# Minibinder design against an AraC family transcriptional regulator

The target is an AraC family transcriptional regulator from Apibacter adventoris, possibly a single domain of it.

Target sequence: MKLSVIREVRTNNFNDSEIINKIQTLWNDSMQDIQKLNYKGNIYGVYHKYESNYKGDYTVSIMIEDNKKGIELSLENYKIFNEEKTDKESVFLTWHKIWKLEEDGKLHRAYTYDFEKYDPSGRIEIYIKEK

Starting minibinder: QSSSREARRAFYAKLFAKLLKEIEELLEELKNSDDPYEKIALRGQIRFPAKLAIKVYEEIVKEQ

Folding the sequences together gives this model.
Amino acid sequence: MKLSVIREVRTNNFNDSEIINKIQTLWNDSMQDIQKLNYKGNIYGVYHKYESNYKGDYTVSIMIEDNKKGIELSLENYKIFNEEKTDKESVFLTWHKIWKLEEDGKLHRAYTYDFEKYDPSGRIEIYIKEK
Amino acid sequence: QSSSREARRAFYAKLFAKLLKEIEELLEELKNSDDPYEKIALRGQIRFPAKLAIKVYEEIVKEQ
């Protein structure tokens, strides 16, 4: 799969007081750029360049499919989680499952490339790289 | 030290509350949106703090 970066930001889950603002700005600015391109395909929230695990610094990128200029991303060794709803009751469920599986030793995360695939129909799939 | 643990717990509790507030506000925006690509942006903006809030809550519990 070939993806190209629209925008990205470096952050840390516990040591970056601007993390909420950074993520909101990342999405808003990226969607403006995507609109200018008239791109109508899938949109990817990508977590990569991990310093270590969820405690270390990492990069969040908004990417789109680009068969000409894109960088190849292998889809081997991914566990895929489907999210059916985004509402108050369900918004935590998918990542709660992912975190729990990792904590219990039932998901061995590589911490290389993980991504959330957003399609225009509203479907979301979360791809977690396994070792 | 107990005062150091209390400071970390207070930090995580404040972050957790801020994350939940952002999620609630963005969920209301999503509910009122009719544009598919605006909805993608909002869902991405919601999912990230939801993902983080789970781990922040776990840190609060660890500190007491």

All structures and binding effects described here were inferred by computation, not observed in experiments.

## 1. K51N

Lys51, in the binder's second helix, lay against target Trp95 and Trp99. Predicted verdict on K51N: an equivalent binder. The reference, meaning the best design so far, remained the starting sequence. Asparagine kept the Trp99 contact, suggesting that lysine's length and charge were dispensable.

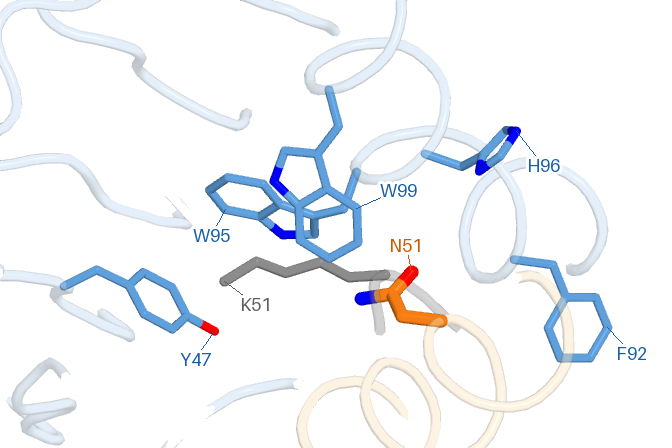
K51N near target Trp95 and Trp99, with the old side chain gray, the new one orange and target residues blue. Here and below, any dashes link polar atoms that lie close in one sampled model; the text follows the consensus of the predictions, so the two can differ.

## 2. K51Y

The same binder lysine, whose backbone also hydrogen-bonded to target Trp99, became tyrosine. For predicted binding, K51Y was strongly detrimental. Tyrosine reached Trp95 but lost both interactions with Trp99. A rigid ring may fit poorly beside these tryptophans.

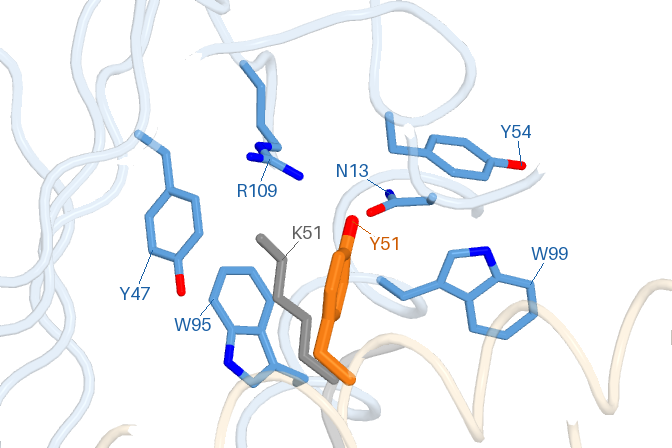
K51Y with target Tyr47, Trp95 and Trp99.

## 3. G44L

Gly44, in the binder's second helix, only grazed target Trp27 and Tyr118. The G44L variant showed a large loss in predicted affinity. Leucine met both rings, but the binder's first helix lost contacts with target Phe92 and Thr86. The added side chain probably acted as a wedge where glycine had allowed a close approach.

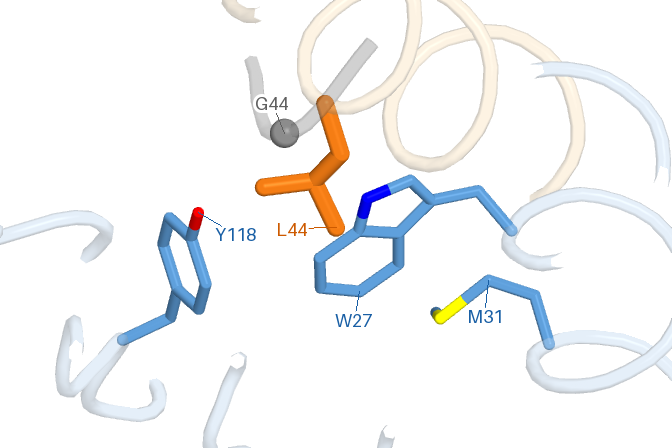
G44L with target Trp27, Met31 and Tyr118.

## 4. I23L

Ile23, in the binder's first helix, rested on target Phe92. Judged against the reference, I23L diminished predicted binding. Leucine added target Val91, while binder Leu20 lost Phe92. The isomers are similarly hydrophobic, so shape was the likelier cause.

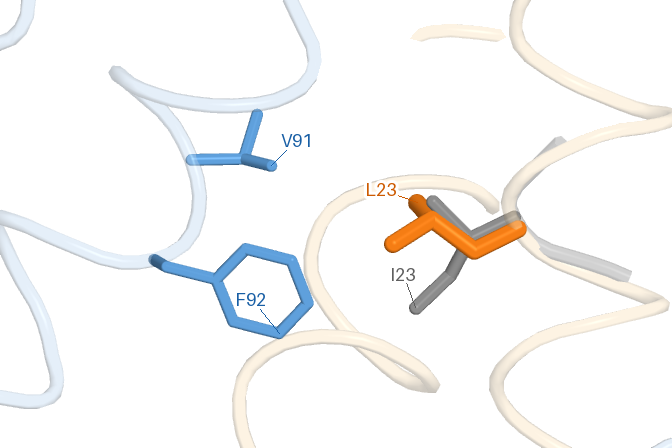
I23L with target Val91 and Phe92.

## 5. L27H/F48W/K51M

Binder Leu27 covered target Thr86, Asp87 and Lys88; Phe48 sat among target Ile19, Ile23, Tyr47 and Tyr58; and Lys51 met the target's tryptophan pair. Predicted verdict: an impaired binder. His27 kept only Lys88, Trp48 only Ile23 and Tyr47, and Met51 only Trp99. Packing thinned at every site, so no single swap could be blamed.

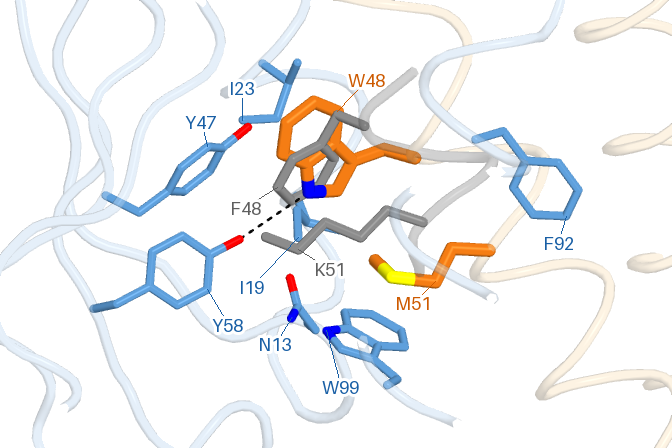
F48W and K51M with target Ile19, Ile23, Tyr47, Tyr58 and Trp99.

## 6. R47W

Arg47, in the binder's second helix, formed a salt bridge with target Glu83, hydrogen-bonded to Tyr118 and touched Trp95, Glu116 and Ile124. As far as modelled binding went, R47W was beneficial, and it became the reference. Tryptophan nestled among target Glu83, Thr86, Val91, Thr94, Trp95, Ile124 and Ile126, with a hydrogen bond to Thr86. Filling this largely hydrophobic pocket apparently outweighed losing the salt bridge.

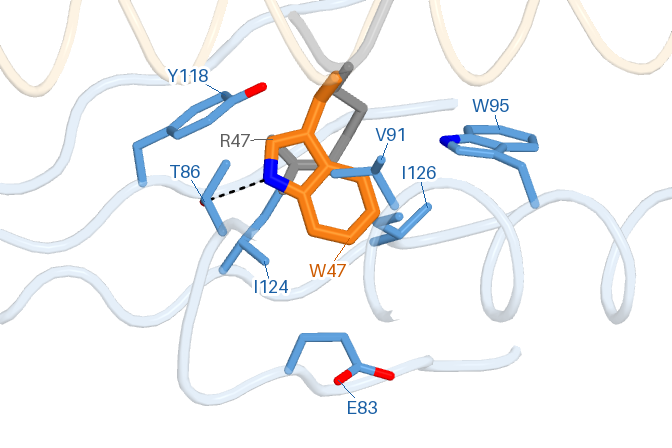
R47W with target Glu83, Thr86, Val91, Trp95, Ile124 and Ile126.

## 7. E22P

Glu22, in the binder's first helix, touched target Ile20 and hydrogen-bonded to Gln24. E22P brought essentially no change in predicted affinity and was not kept. Proline only brushed Gln24, so the hydrogen bond probably contributed little. Proline's tendency to disrupt helices carried no evident net cost.

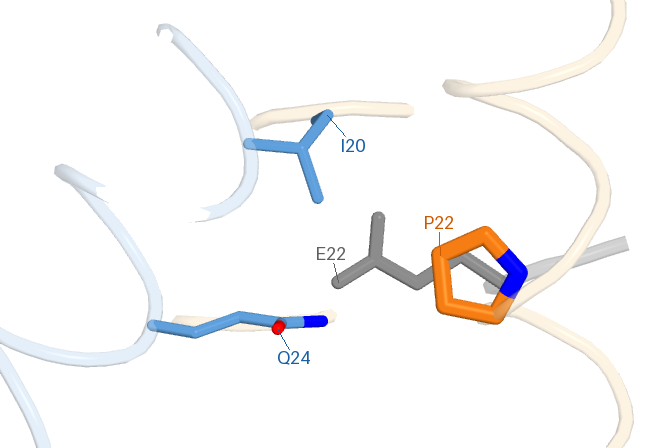
E22P with target Ile20 and Gln24.

## 8. Y37Q/R43W/K51A

Binder Tyr37 contacted target Met31, Ile34 and Gln35; Arg43 hydrogen-bonded to the target backbone at Asp119 and Arg123; and Lys51 lay against target Trp95 and Trp99. Compared with the reference, this variant was predicted to bind less well. Gln37 lost Ile34 and Gln35, Trp43 traded the hydrogen bonds for contact with target Val91 and Ile124, and Ala51 still met both tryptophans. Losing arginine's bonds may have mattered, but that swap was not isolated.

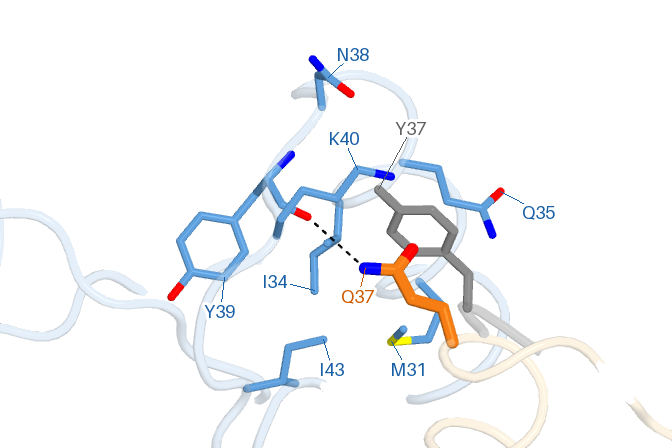
Y37Q with target Met31, Ile34, Gln35 and Tyr39.

## 9. K55Y

Lys55, in the binder's second helix, touched target Phe14, Tyr54 and Trp99 and formed a salt bridge with Glu103. Predicted verdict on K55Y: a weaker binder. Tyrosine gained a hydrogen bond to target Arg109 but gave up the salt bridge, and binder Lys51 lost Trp99. A flexible cation probably suited this partly acidic patch better.

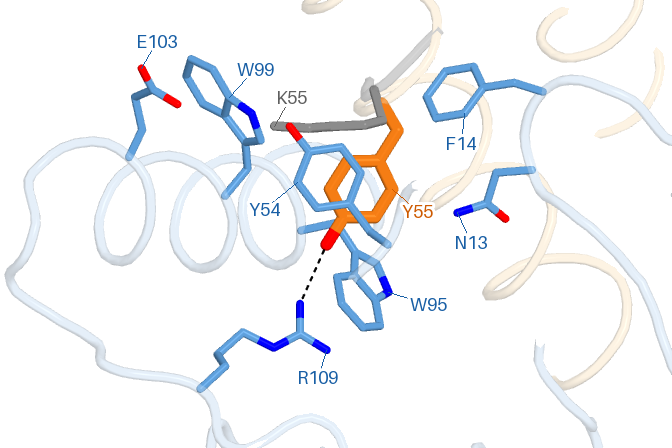
K55Y with target Tyr54, Trp99, Glu103 and Arg109.

## 10. F11Y

Phe11, in the binder's first helix, made only glancing contact with target Phe14. For predicted binding, F11Y was beneficial, and it joined R47W in the reference. Tyrosine skimmed target Phe14, Asp16 and Ser17. A hydroxyl could suit this polar loop, but such faint contacts did not explain the gain.

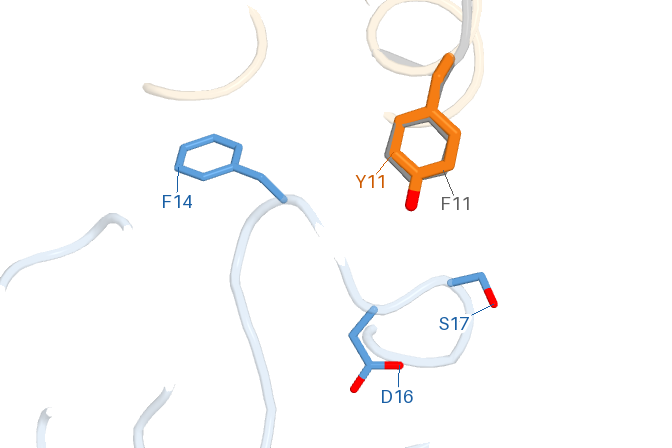
F11Y with target Phe14, Asp16 and Ser17.

## 11. F48Q

Phe48, in the binder's second helix, sat against target Ile19, Ile23 and Tyr47. The F48Q variant lost a great deal of predicted affinity. Glutamine stayed among the isoleucines and hydrogen-bonded to the backbone of target Asn13, but no longer reached Tyr47. A polar amide was probably a poor substitute for a ring in this hydrophobic pocket.

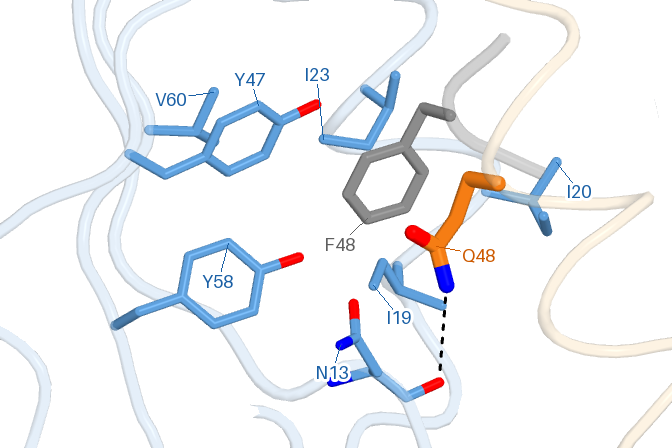
F48Q with target Asn13, Ile19, Ile23 and Tyr47.

## 12. G44L/A50V/E58A

The backbone of binder Gly44 hydrogen-bonded to target Trp27, Ala50 rested on target Val91 and Phe92, and Glu58 lay near the like-charged target Glu103. Judged against the reference, the variant greatly diminished predicted binding. It could not be placed reliably on the target, leaving no contacts to interpret. G44L, already damaging alone, was the likeliest cause.

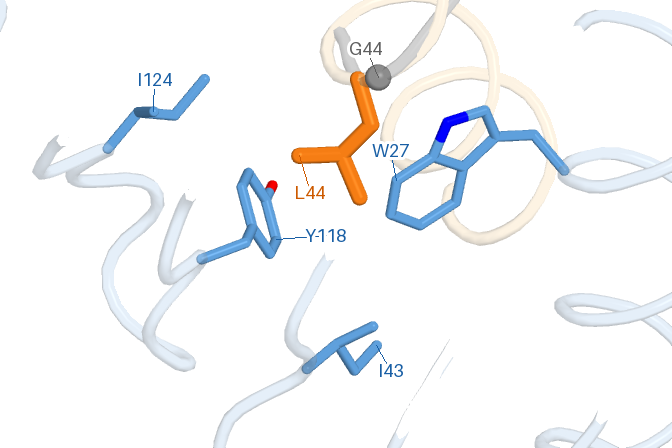
G44L with target Trp27, Ile43, Tyr118 and Ile124.

## 13. Y12E/R43W/W47Q

Binder Tyr12 touched target Phe14, Arg43 bonded to the target backbone around Gly122, and Trp47 filled the pocket beside target Trp95. Predicted verdict: an impaired binder. Glu12 found no lasting partner, Trp43 again lacked the backbone bonds, and Gln47 only skimmed the pocket. Any of these losses could have contributed.

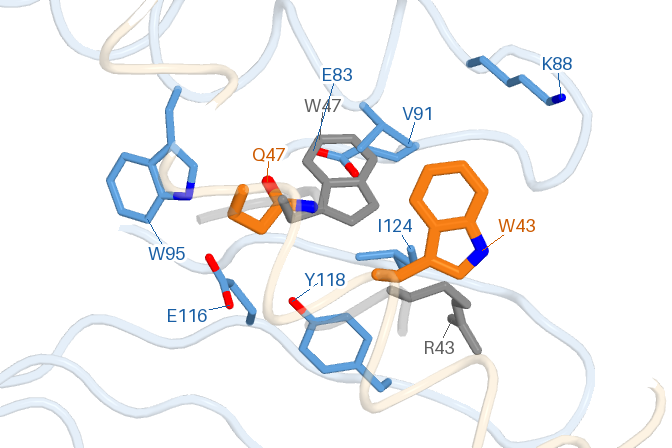
W47Q and R43W with target Glu83, Val91, Trp95, Tyr118 and Ile124.

## 14. L30V

Leu30, late in the binder's first helix, touched target Thr86. As far as computed binding went, L30V was neutral, and the reference stood. The shorter valine made no persistent target contact, suggesting that this peripheral interaction mattered little.

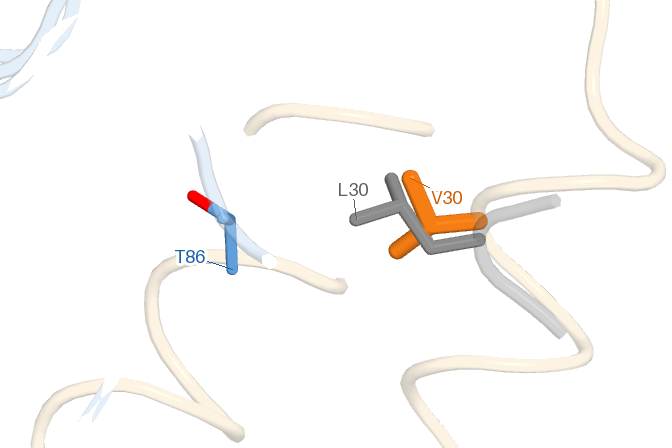
L30V with target Thr86.

## 15. R43E/G44E/K51T

Binder Arg43 bonded to the target backbone, Gly44 adjoined target Trp27, and Lys51 met target Tyr47, Trp95 and Trp99. This variant showed a large drop in predicted affinity. The binder shifted: Glu43 disengaged, Thr51 met target Phe92 and Trp99, and Glu44 pressed against target Trp27 and Tyr118, close to the acidic Glu116. Crowding and charge repulsion were plausible causes, though the swaps were not separated.

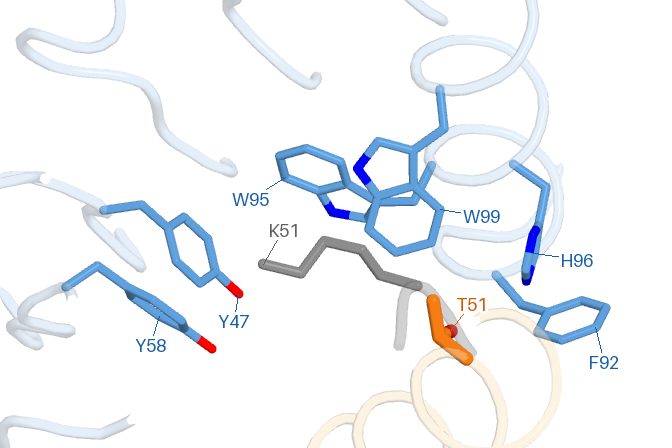
K51T with target Tyr47, Phe92, Trp95, His96 and Trp99.

## 16. A41N/P49L/I54V

In the binder's second helix, Ala41 touched target Met31, Pro49 had no regular partner, and Ile54 met target Phe92, Trp95, His96 and Trp99. Judged against the reference, the variant improved predicted binding, and all three swaps were carried forward. Asn41 added target Trp27 and hydrogen bonds to Asn28, Leu49 reached target Ile20, and Val54 kept isoleucine's partners. Replacing proline may also have steadied the helix, but no swap could be credited individually.

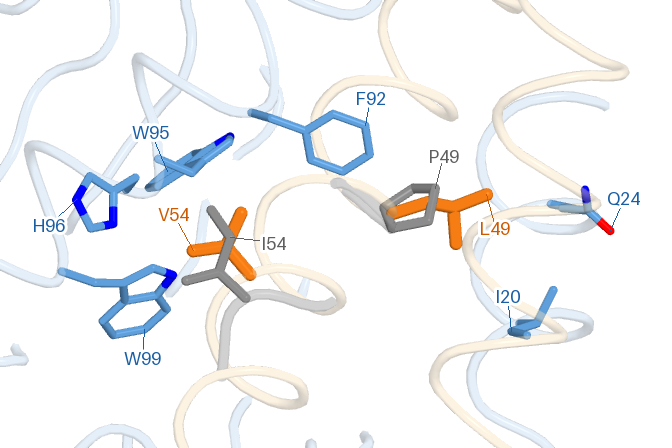
I54V and P49L with target Ile20, Phe92, Trp95, His96 and Trp99.

## 17. K18R

Lys18, in the binder's first helix, leaned on target Ile20. Predicted verdict on K18R: an equivalent binder, so lysine stayed. Arginine made the same contact, as might be expected of another long, positively charged side chain.

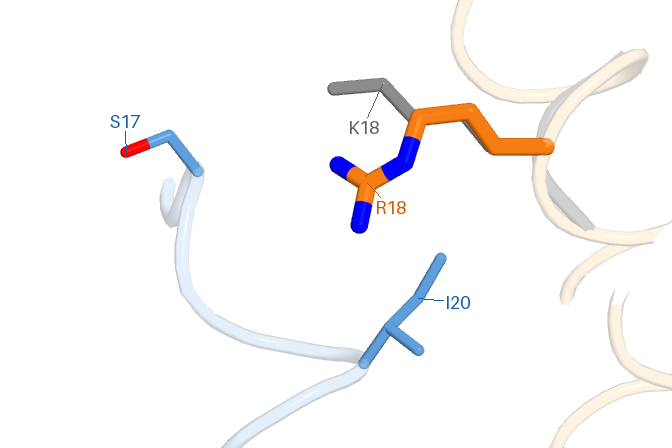
K18R with target Ser17 and Ile20.

## 18. L20Y/G44I/L49V

Binder Leu20 touched target Phe92, Gly44 lay just off target Trp27 and Tyr118, and Leu49 met target Ile20. For predicted binding, the combination was strongly detrimental. Tyr20 added a hydrogen bond to target Lys88, Ile44 pressed against Trp27 and Tyr118, and Val49 nearly lost Ile20. Bulk at position 44 was again the leading suspect, although the other swaps may have contributed.

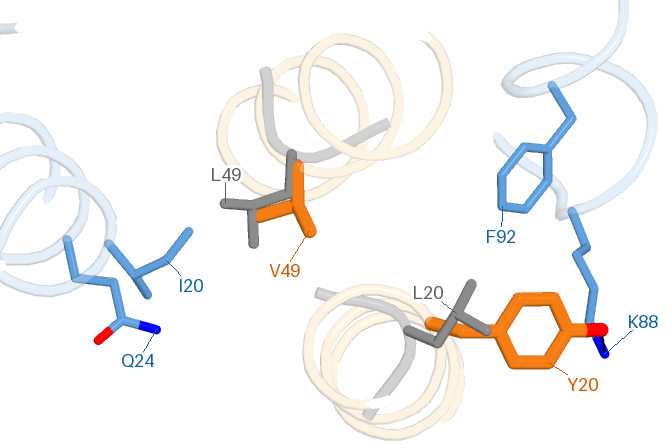
L20Y and L49V with target Ile20, Lys88 and Phe92.

## 19. W47L/K51N/K55R

Binder Trp47 occupied its pocket, Lys51 met target Tyr47, Trp95 and Trp99, and Lys55 touched target Tyr54 and Trp99. The variant left predicted affinity about unchanged and was not adopted. Leu47 retained only target Glu83 and Trp95, while Asn51 hydrogen-bonded to Trp99 and Arg55 formed a salt bridge with target Glu102. Either a smaller hydrophobic residue sufficed at position 47 or the other swaps compensated.

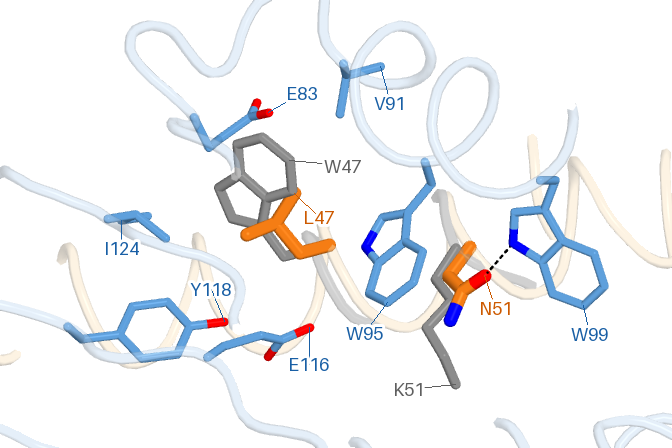
W47L and K51N with target Glu83, Trp95 and Trp99.

## The best design and what the target favors

The best design, from variant 16, carried F11Y/A41N/R47W/P49L/I54V. It was predicted to bind far better than the start, with a confidently modelled interface.

Final sequence: QSSSREARRAYYAKLFAKLLKEIEELLEELKNSDDPYEKINLRGQIWFLAKLAVKVYEEIVKEQ

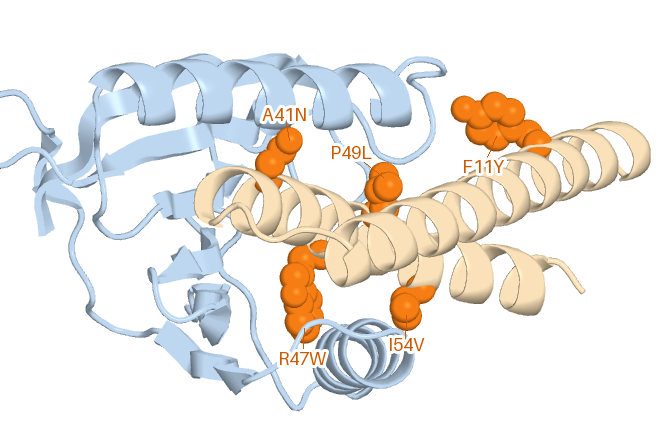
The final complex, with the target pale blue, the binder pale orange and side chains that differ from the start as orange spheres.

The predictions favored an interface carried mainly by the binder's second helix. Position 47 preferred tryptophan to arginine in the pocket around target Val91, Trp95 and Ile124, with leucine tolerated in one combination. Position 48 favored phenylalanine against target Ile19, Ile23 and Tyr47. Position 44 favored glycine beside target Trp27 and Tyr118, as every replacement came with a large predicted loss.

Around that core, the models supported lysine or asparagine at binder position 51 and a positive charge at 55. Arg43 appeared worth keeping for its bonds to the target backbone, though it was never changed alone. Asn41, Leu49 and Val54 were favored as a set. In the first helix, isoleucine was preferred at 23, against target Phe92, and tyrosine at 11, while positions 18, 22 and 30 tolerated the swaps tried.

The predictions argued against bulk at binder position 44, a polar amide at 48 and tyrosine at 51 or 55. New contacts at a swapped residue did not ensure better predicted binding, particularly when neighboring residues lost theirs.